An aspartate in a loop of the mite group 2 allergen Gly d 2.01 stood out at one side of the site, close to a second aspartate and a patch of isoleucines and prolines. The binder designed against this site was an antibody Fv. All structures and changes in binding described here were predicted by a computational model, and none was observed experimentally.

Target: GKMNFTDCGHNEIKELSVSNCTGNYCVIHRGKPLTLDAKFDANQDTASVGLVLTAIIDGDIAIDIPGLETNACKLMKCPIRKGEHQELIYNIGEIPDATPEIKAKVKAQLIGEHGVLACGWVDGEVQE

Starting design: VH: EVTLKESGPALVKPTQTLTLTCTFSGFSGSISKAGVGWIRQPPGKALEWLANIGPDDEKFYNPSLKNRLTISKDTSKNQVVLTMTNMDPVDTATYYCARIFRNISFVWGQGTMVTVSS VL: DIQMTQSPSSLSASVGDRVTITCLASEDIGNLLAWYQQKPGKAPKLLIYAVLFRLSGVPSRFSGSGSGTDYTLTISSLQPEDFATYYCQQGDKYPTTFGGGTKVEIK

The two are predicted to dock like this:
């Protein structure tokens, strides 16, 4: 469902949805599929778009989330033009069984040829 | 960016007590909520865990060094102190402090070499 | 205490090679396994937390796998800056313990 995400860009993201989550805090269960849906307005012309998902744990420790697609053009339409309304849909699948039960701030960034295209984060945790 | 720096004597005589201080820089919150650990490495040898101090001052010690170790936080100075009694030449090592989470060392200090000899 | 056995203790490899390092725990450690890189005269640097989770800034050529008692660090295409000693550590039980290390040298 829709998330009350925190913007870390310049309000490019208009709507962020995470499967089986809603509101300010997302509880993710191992073994359940995870889908990310981001709707945003493009702030630049770019032929390439990178996706970076970072978990920030214990307030200051940043780790990369493994096994993710980093070429966002496989998950959205590229090239993009400044001012276009865009949508990225990423079916991440099930999170690994090795994933610890942990609280984190998860930051999602889309990066174009001219810098950060969109940025948002959500507080959450992993449970079994 | 969080950084850690160890300070203490480079040379200690056998039977003396070693006191090492770990000083945090760049930490945006209070170190009272941060986990800190101490690890040592004798020259050319593997790493050995010594002690952890967690959030809310919970303390854990390597039982092989039973009763020789004391760890504490001084939150007013952003410091963690390790005391190790009855030093012996086999304790000669580089001593590291680290920012820990769930016993894993995420950020390490540069280390300080401590030599134990007469 | 949980014994962590790393193998091999040393290896020689060329730039571009795929390198694997294994770590065997004497009992199940619940995937609370970390990998560190250490260069001569330097402090260790955490590469991978909880088997799979690379610290931000660690190159994607480093990856981990395994479960239970058997764990592997893989370097998919060895670079000149990757020649170092690598350690595993279990964080599951006290005392937390390290492997003996694997030295990766240039061939």
């Amino acid at each position: 469902g829709k998330m009350n995400f925190t913007d870390c860009g310049h309000n490019e993201i208009k709507e962020l949805s995470v499967s089986n989550c809603t509101g300010n805090y997302c509880v993710i269960h191992r073994g359940k599929p995870l889908t990310l849906d981001a709707k945003f307005d493009a702030n630049q012309d770019t032929a390439s778009v990178g996706l970076v998902l970072t978990a920030i744990i214990d307030g200051d420790i940043a780790i990369d989330i493994p096994g993710l697609e980093t070429n966002a053009c496989k998950l959205m339409k590229c090239p993009i033009r400044k001012g276009e309304h865009q949508e990225l849909i990423y079916n991440i699948g099930e999170i690994p069984d090795a994933t610890p039960e942990i609280k984190a701030k998860v930051k999602a960034q889309l990066i174009g040829e001219h810098g950060v295209l969109a940025c948002g984060w959500v507080d959450g945790e992993v449970q079994e | 960016e969080v950084t850690l720096k160890e300070s203490g004597p480079a040379l200690v005589k056998p039977t003396q007590t070693l006191t090492l201080t770990c000083t945090f820089s760049g930490f945006s919150g209070s170190i009272s909520k941060a986990g800190v650990g101490w690890i040592r490495q004798p020259p050319g040898k593997a790493l050995e865990w010594l002690a952890n101090i967690g959030p809310d001052d919970e303390k854990f010690y390597n039982p092989s060094l039973k009763n020789r170790l004391t760890i504490s936080k001084d939150t007013s100075k952003n410091q963690v102190v390790l005391t190790m009694t009855n030093m012996d030449p086999v304790d000669t090592a580089t001593y590291y402090c680290a920012r820990i989470f769930r016993n894993i060392s995420f950020v390490w200090g540069q280390g300080t070499m401590v030599t134990v000899s007469s | 205490d949980i014994q962590m056995t790393q193998s091999p203790s040393s290896l020689s490899a060329s730039v571009g090679d795929r390198v694997t390092i294994t770590c065997l725990a004497s009992e199940d450690i619940g995937n609370l396994l970390a990998w560190y890189q250490q260069k001569p005269g330097k402090a260790p640097k955490l590469l991978i937390y909880a088997v799979l989770f690379r610290l931000s800034g660690v190159p994607s050529r480093f990856s981990g796998s395994g479960s239970g008692t058997d764990y592997t660090l893989t370097i998919s295409s060895l670079q000149p800056e990757d020649f170092a000693t690598y350690y595993c550590q279990q964080g599951d039980k006290y005392p937390t313990t390290f492997g003996g290390g694997t030295k990766v040298e240039i061939k």

Numbering is sequential along each chain and follows no antibody scheme. Binder residues are marked VH or VL.

At the start, CDR-H3 met the target around I57, D58, D60 and I61, and also reached target E101 and I102. CDR-L2 lay along target A62 to P66 and against the target loop from P96 to P100.

The first variant was VH R99Y/F101Y with VL L52S. VH R99 had formed salt bridges with target D58 and D60, VH F101 had rested against target I57, D58 and I102, and VL L52 had covered target P66, P96 and A98. Predicted binding was far weaker than for the starting design. The complex could not be modelled reliably, so the loss of charge pairing and the changes in hydrophobic packing both remained possible causes.

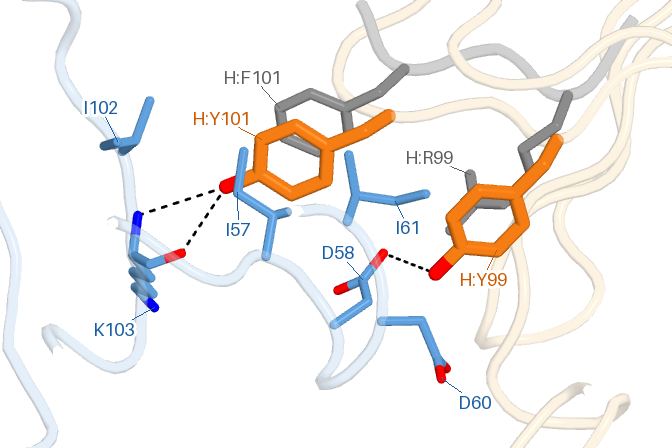
VH R99Y and F101Y near target I57, D58, D60 and I102, with old side chains in gray, new ones in orange and target residues in blue. Throughout, dashed lines are the polar contacts of just the one model drawn; the text goes by what most predictions agree on, which may be fewer bonds.

VH R102E was next combined with VL L32K/L52F. VH R102 had hydrogen-bonded to the backbone of target E101, VL L32 had no stable contact, and VL L52 had touched target P66, P96 and A98. Predicted binding was about the same, and the starting design was retained. The glutamate made no lasting contact, and the phenylalanine reached only target A98. VH R99 and F101 gained contact with target I61, while VH F101 lost target I102 and VL A50 lost target P100. The hydrogen bond from VH R102 therefore seemed dispensable, at least in this combination.

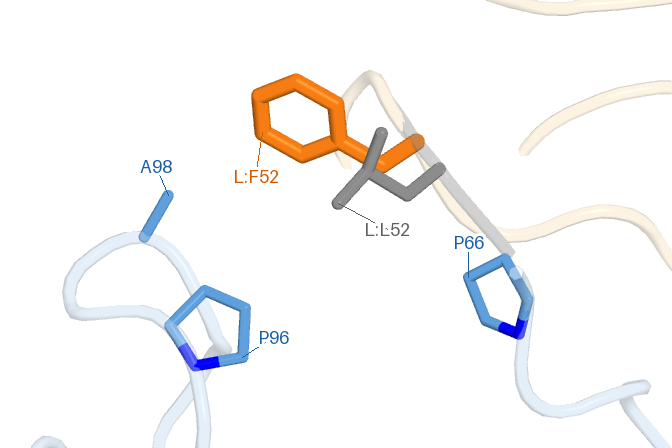
VL L52F beside target P66, P96 and A98.

VH F101L/R102L put leucines in place of the ring lying on target I57, D58 and I102 and the arginine bonded to target E101. The modelled interface deteriorated sharply, and no dependable binding geometry emerged. Leucine may have covered the isoleucines less well than a ring, or been a poor substitute for the polar arginine, but the two effects could not be separated.

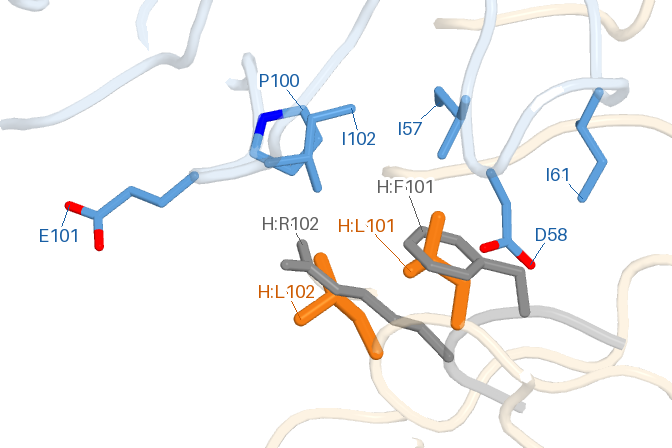
VH F101L/R102L with target I57, D58, E101 and I102.

VL F53Y added a hydroxyl to a ring that sat among target I63, P66, T99 and P100. This replacement was predicted to boost binding, and the variant became the best design so far. The tyrosine gave up target P100, kept the other contacts and formed a hydrogen bond with target T99. It probably suited this spot because its ring could still cover nonpolar surface while its hydroxyl found a polar partner.

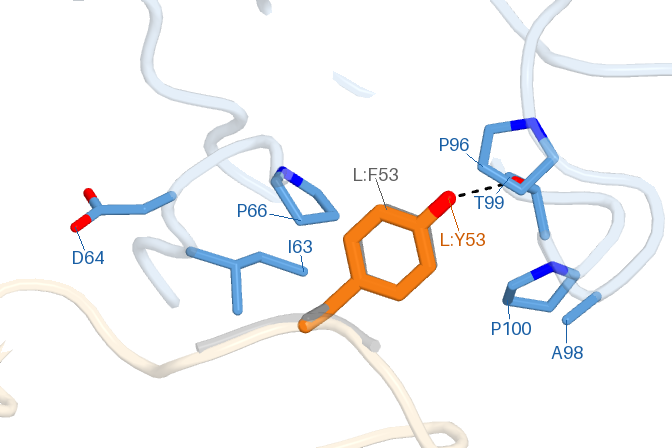
VL F53Y among target I63, P66, T99 and P100.

On that background came VL N31Y/K93R. VL N31, in CDR-L1, had touched target A98, whereas VL K93, in CDR-L3, had no regular partner on the target. The modelled interface improved, and both replacements were carried forward. VL Y31 lay against target D97 and A98, and framework residue VL Y49 gained contact with target P100. Since VL R93 made no stable contact, broader coverage of the loop by the tyrosine was the likelier explanation, although neither replacement was tested alone.

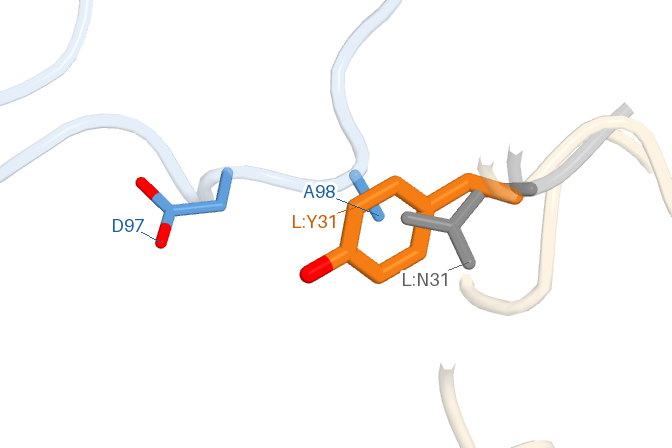
VL N31Y next to target D97 and A98.

VL Y31N/Y53F/D92Y reverted the tyrosine on target D97 and A98 and the one bonded to target T99, and also changed a CDR-L3 aspartate that had no steady contact. Compared with the best design so far, predicted binding was much weaker. VL N31 only grazed target A98, VL F53 lacked the hydrogen bond, and VL Y92 found no partner. VL Y49 and A50 also lost target P100, and VL L52 lost target P96, suggesting a looser hold on the whole loop.

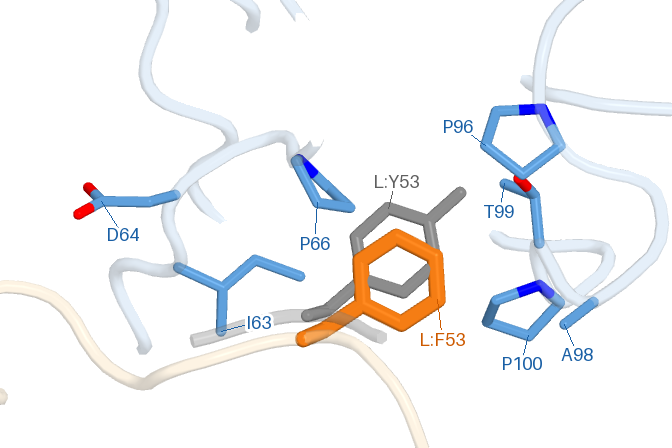
VL Y53F with target I63, P66, A98, T99 and P100.

In VL Y31V/S56L, valine replaced the ring on target D97 and A98, and leucine replaced a serine hydrogen-bonded to target A62 and D64. The pair was predicted to diminish binding. VL V31 touched target A98 and P100 but not D97, while VL L56 kept the backbone bond to target A62 and lost the bond to D64. Several other packing contacts shifted too. The missing serine hydroxyl and the smaller side chain on the loop may each have contributed.

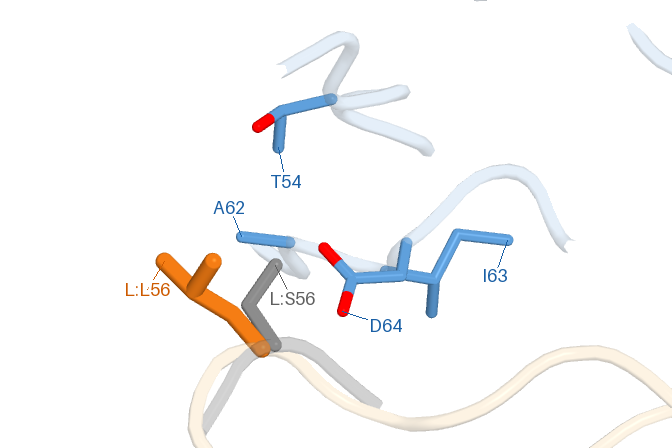
VL S56L beside target A62, I63 and D64.

VH R102W changed only the arginine that bonded to the backbone of target E101. Predicted binding became far weaker, and the Fv could not be placed with confidence. Because glutamate had been tolerated here in an earlier combination, the lost bond or positive charge seemed an incomplete explanation. A bulky, largely nonpolar ring was more plausibly a poor fit for this position.

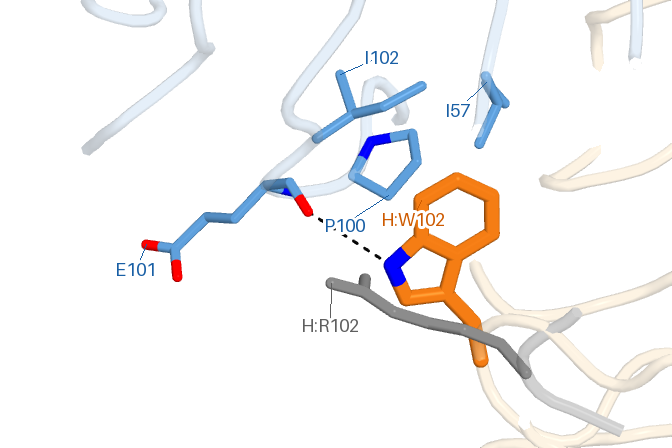
VH R102W near target I57, P100, E101 and I102.

Another variant joined VH R102L to VL L52A/L55I. Besides the arginine's bond to target E101, this involved VL L52, which rested on target P96 and A98, and VL L55, which brushed target A62 and D64. The modelled interface deteriorated greatly, leaving no trustworthy arrangement to inspect. A hydrophobic residue at VH 102 was again a suspect, as was the reduced reach of alanine at VL 52.

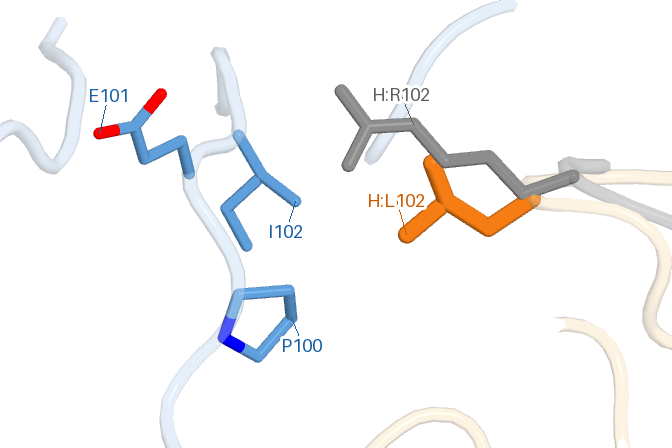
VH R102L alongside target P100, E101 and I102.

VH G29L/K33G, both in CDR-H1, were tried with VL L55I. VH G29 had no stable contact, VH K33 had only skimmed target D58, and VL L55 had lightly touched target A62 and D64. Predicted binding was weaker. The new residues made marginal contact at most. VH I31 gained packing against target D58, as did VH R99 and F101 against target I61, but VH R99 lost its hydrogen bond to the backbone of target D58. The cost may thus have been indirect, through a shift around that aspartate.

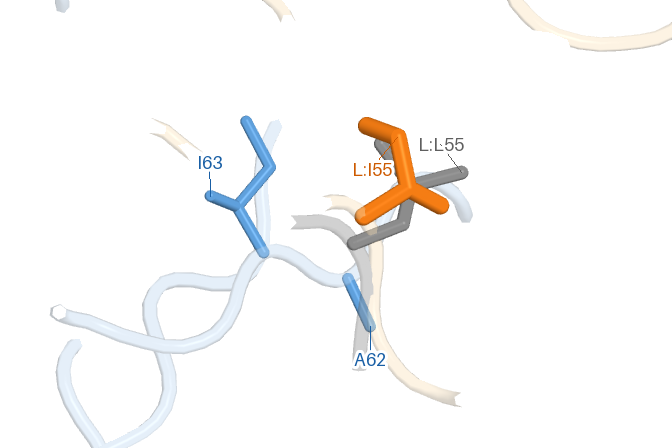
VL L55I next to target A62 and I63.

VL Y53F, on its own, removed the hydroxyl from the tyrosine that touched target I63 and P66 and bonded to T99. The reversion was predicted to diminish binding. Phenylalanine kept the packing and regained target P100, and VH F101 picked up target I61, yet the hydrogen bond was gone. This supported the inference that the polar contact was worth more than the extra packing.

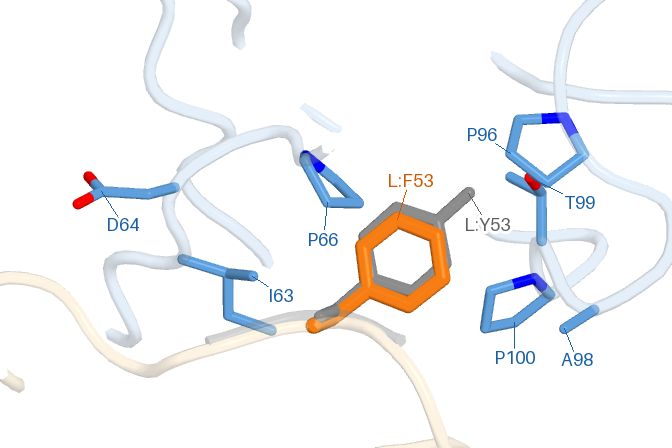
VL Y53F amid target I63, P66, T99 and P100.

VH K33G/R102L with VL L52A altered the lysine at the edge of target D58, the arginine bonded to target E101 and the leucine on target P96 and A98. Predicted binding was much weaker, with no reliable complex from which to read contacts. Every variant containing VH R102L had fared this poorly, though always in company with other replacements.

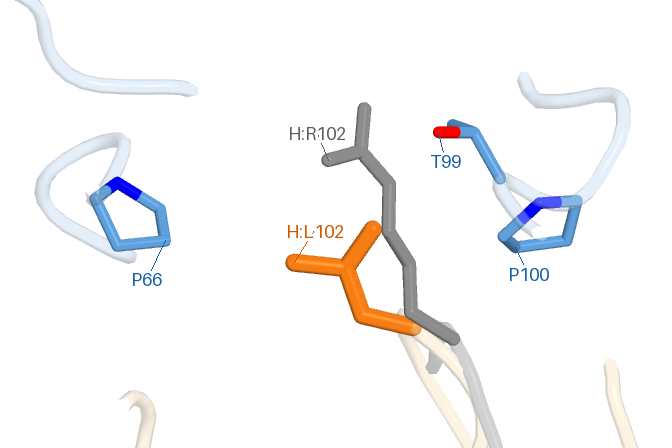
VH R102L, with the old binder laid onto the new pose, near target P66, T99 and P100.

VH R99Y exchanged just the arginine that paired with target D58 and D60 and bonded to the backbone of D58. The modelled interface deteriorated severely, and no credible pose was found. A neutral tyrosine cannot form salt bridges, so the likely cause was that both carboxylates lost their counter-charge. This replacement could have been enough to account for the result of the first variant.

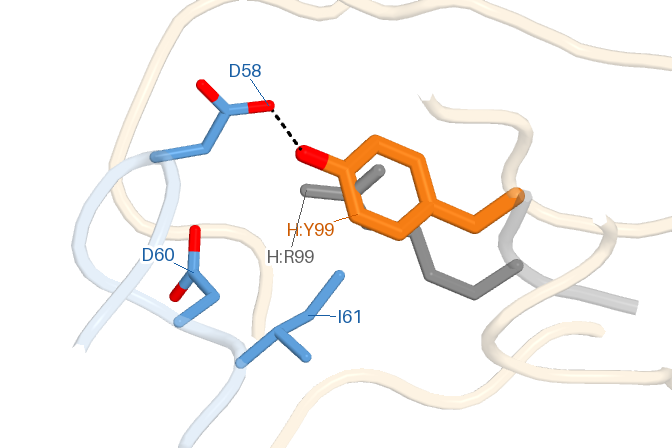
VH R99Y facing target D58, D60 and I61.

VH G29R/D56K with VL G30R placed basic residues in CDR-H1, CDR-H2 and CDR-L1, at positions that had no persistent contact with the target. Predicted binding was stronger, and all three were kept. None of the new side chains engaged the target steadily. VH R99 gained contact with target I61 and VH V2 lost contact with target D60, which did little to explain the result. Longer-range attraction between a more positive Fv and this acidic site was a possible reason.

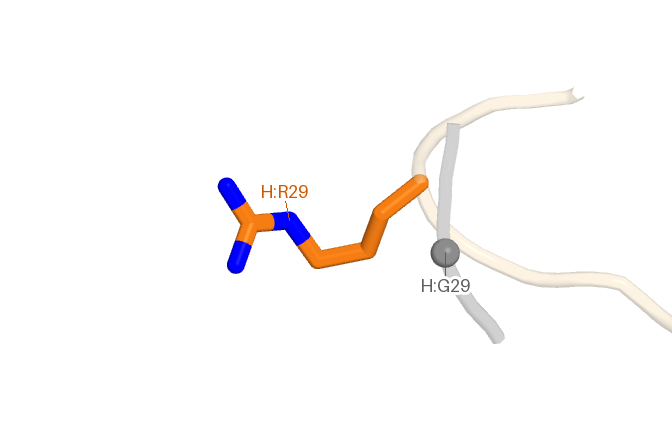
VH G29R, with the old binder laid onto the new pose and no target residue close enough to be drawn.

That variant was the best overall, carrying VH G29R/D56K and VL G30R/N31Y/F53Y/K93R. Its predicted binding was far stronger than that of the starting design, and its interface was modelled with moderate confidence.

Final design: VH: EVTLKESGPALVKPTQTLTLTCTFSGFSRSISKAGVGWIRQPPGKALEWLANIGPKDEKFYNPSLKNRLTISKDTSKNQVVLTMTNMDPVDTATYYCARIFRNISFVWGQGTMVTVSS VL: DIQMTQSPSSLSASVGDRVTITCLASEDIRYLLAWYQQKPGKAPKLLIYAVLYRLSGVPSRFSGSGSGTDYTLTISSLQPEDFATYYCQQGDRYPTTFGGGTKVEIK

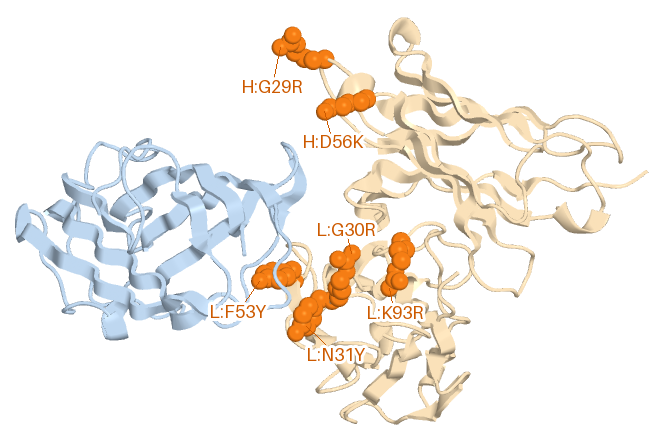
The whole final complex, with the target in pale blue, the binder in pale orange and the side chains that differ from the start as orange spheres.

Against this target, the predictions favored an arginine at VH 99 to pair with target D58 and D60, with phenylalanines retained at VH 101 and 106 over target I57, I102 and I61. They preferred tyrosine to phenylalanine at VL 53, where it combined packing with a hydrogen bond to target T99. On the less direct evidence of combined replacements, they also favored tyrosine at VL 31 and a sizeable hydrophobic residue at VL 52 against target P96 to A98, serine at VL 56 for target A62 and D64, and added positive charge around the rim. The changes to avoid were those that removed the charge at VH 99, put a hydrophobic side chain at VH 102, took the hydroxyl from VL 53 or, less certainly, from VL 56, or shrank VL 52.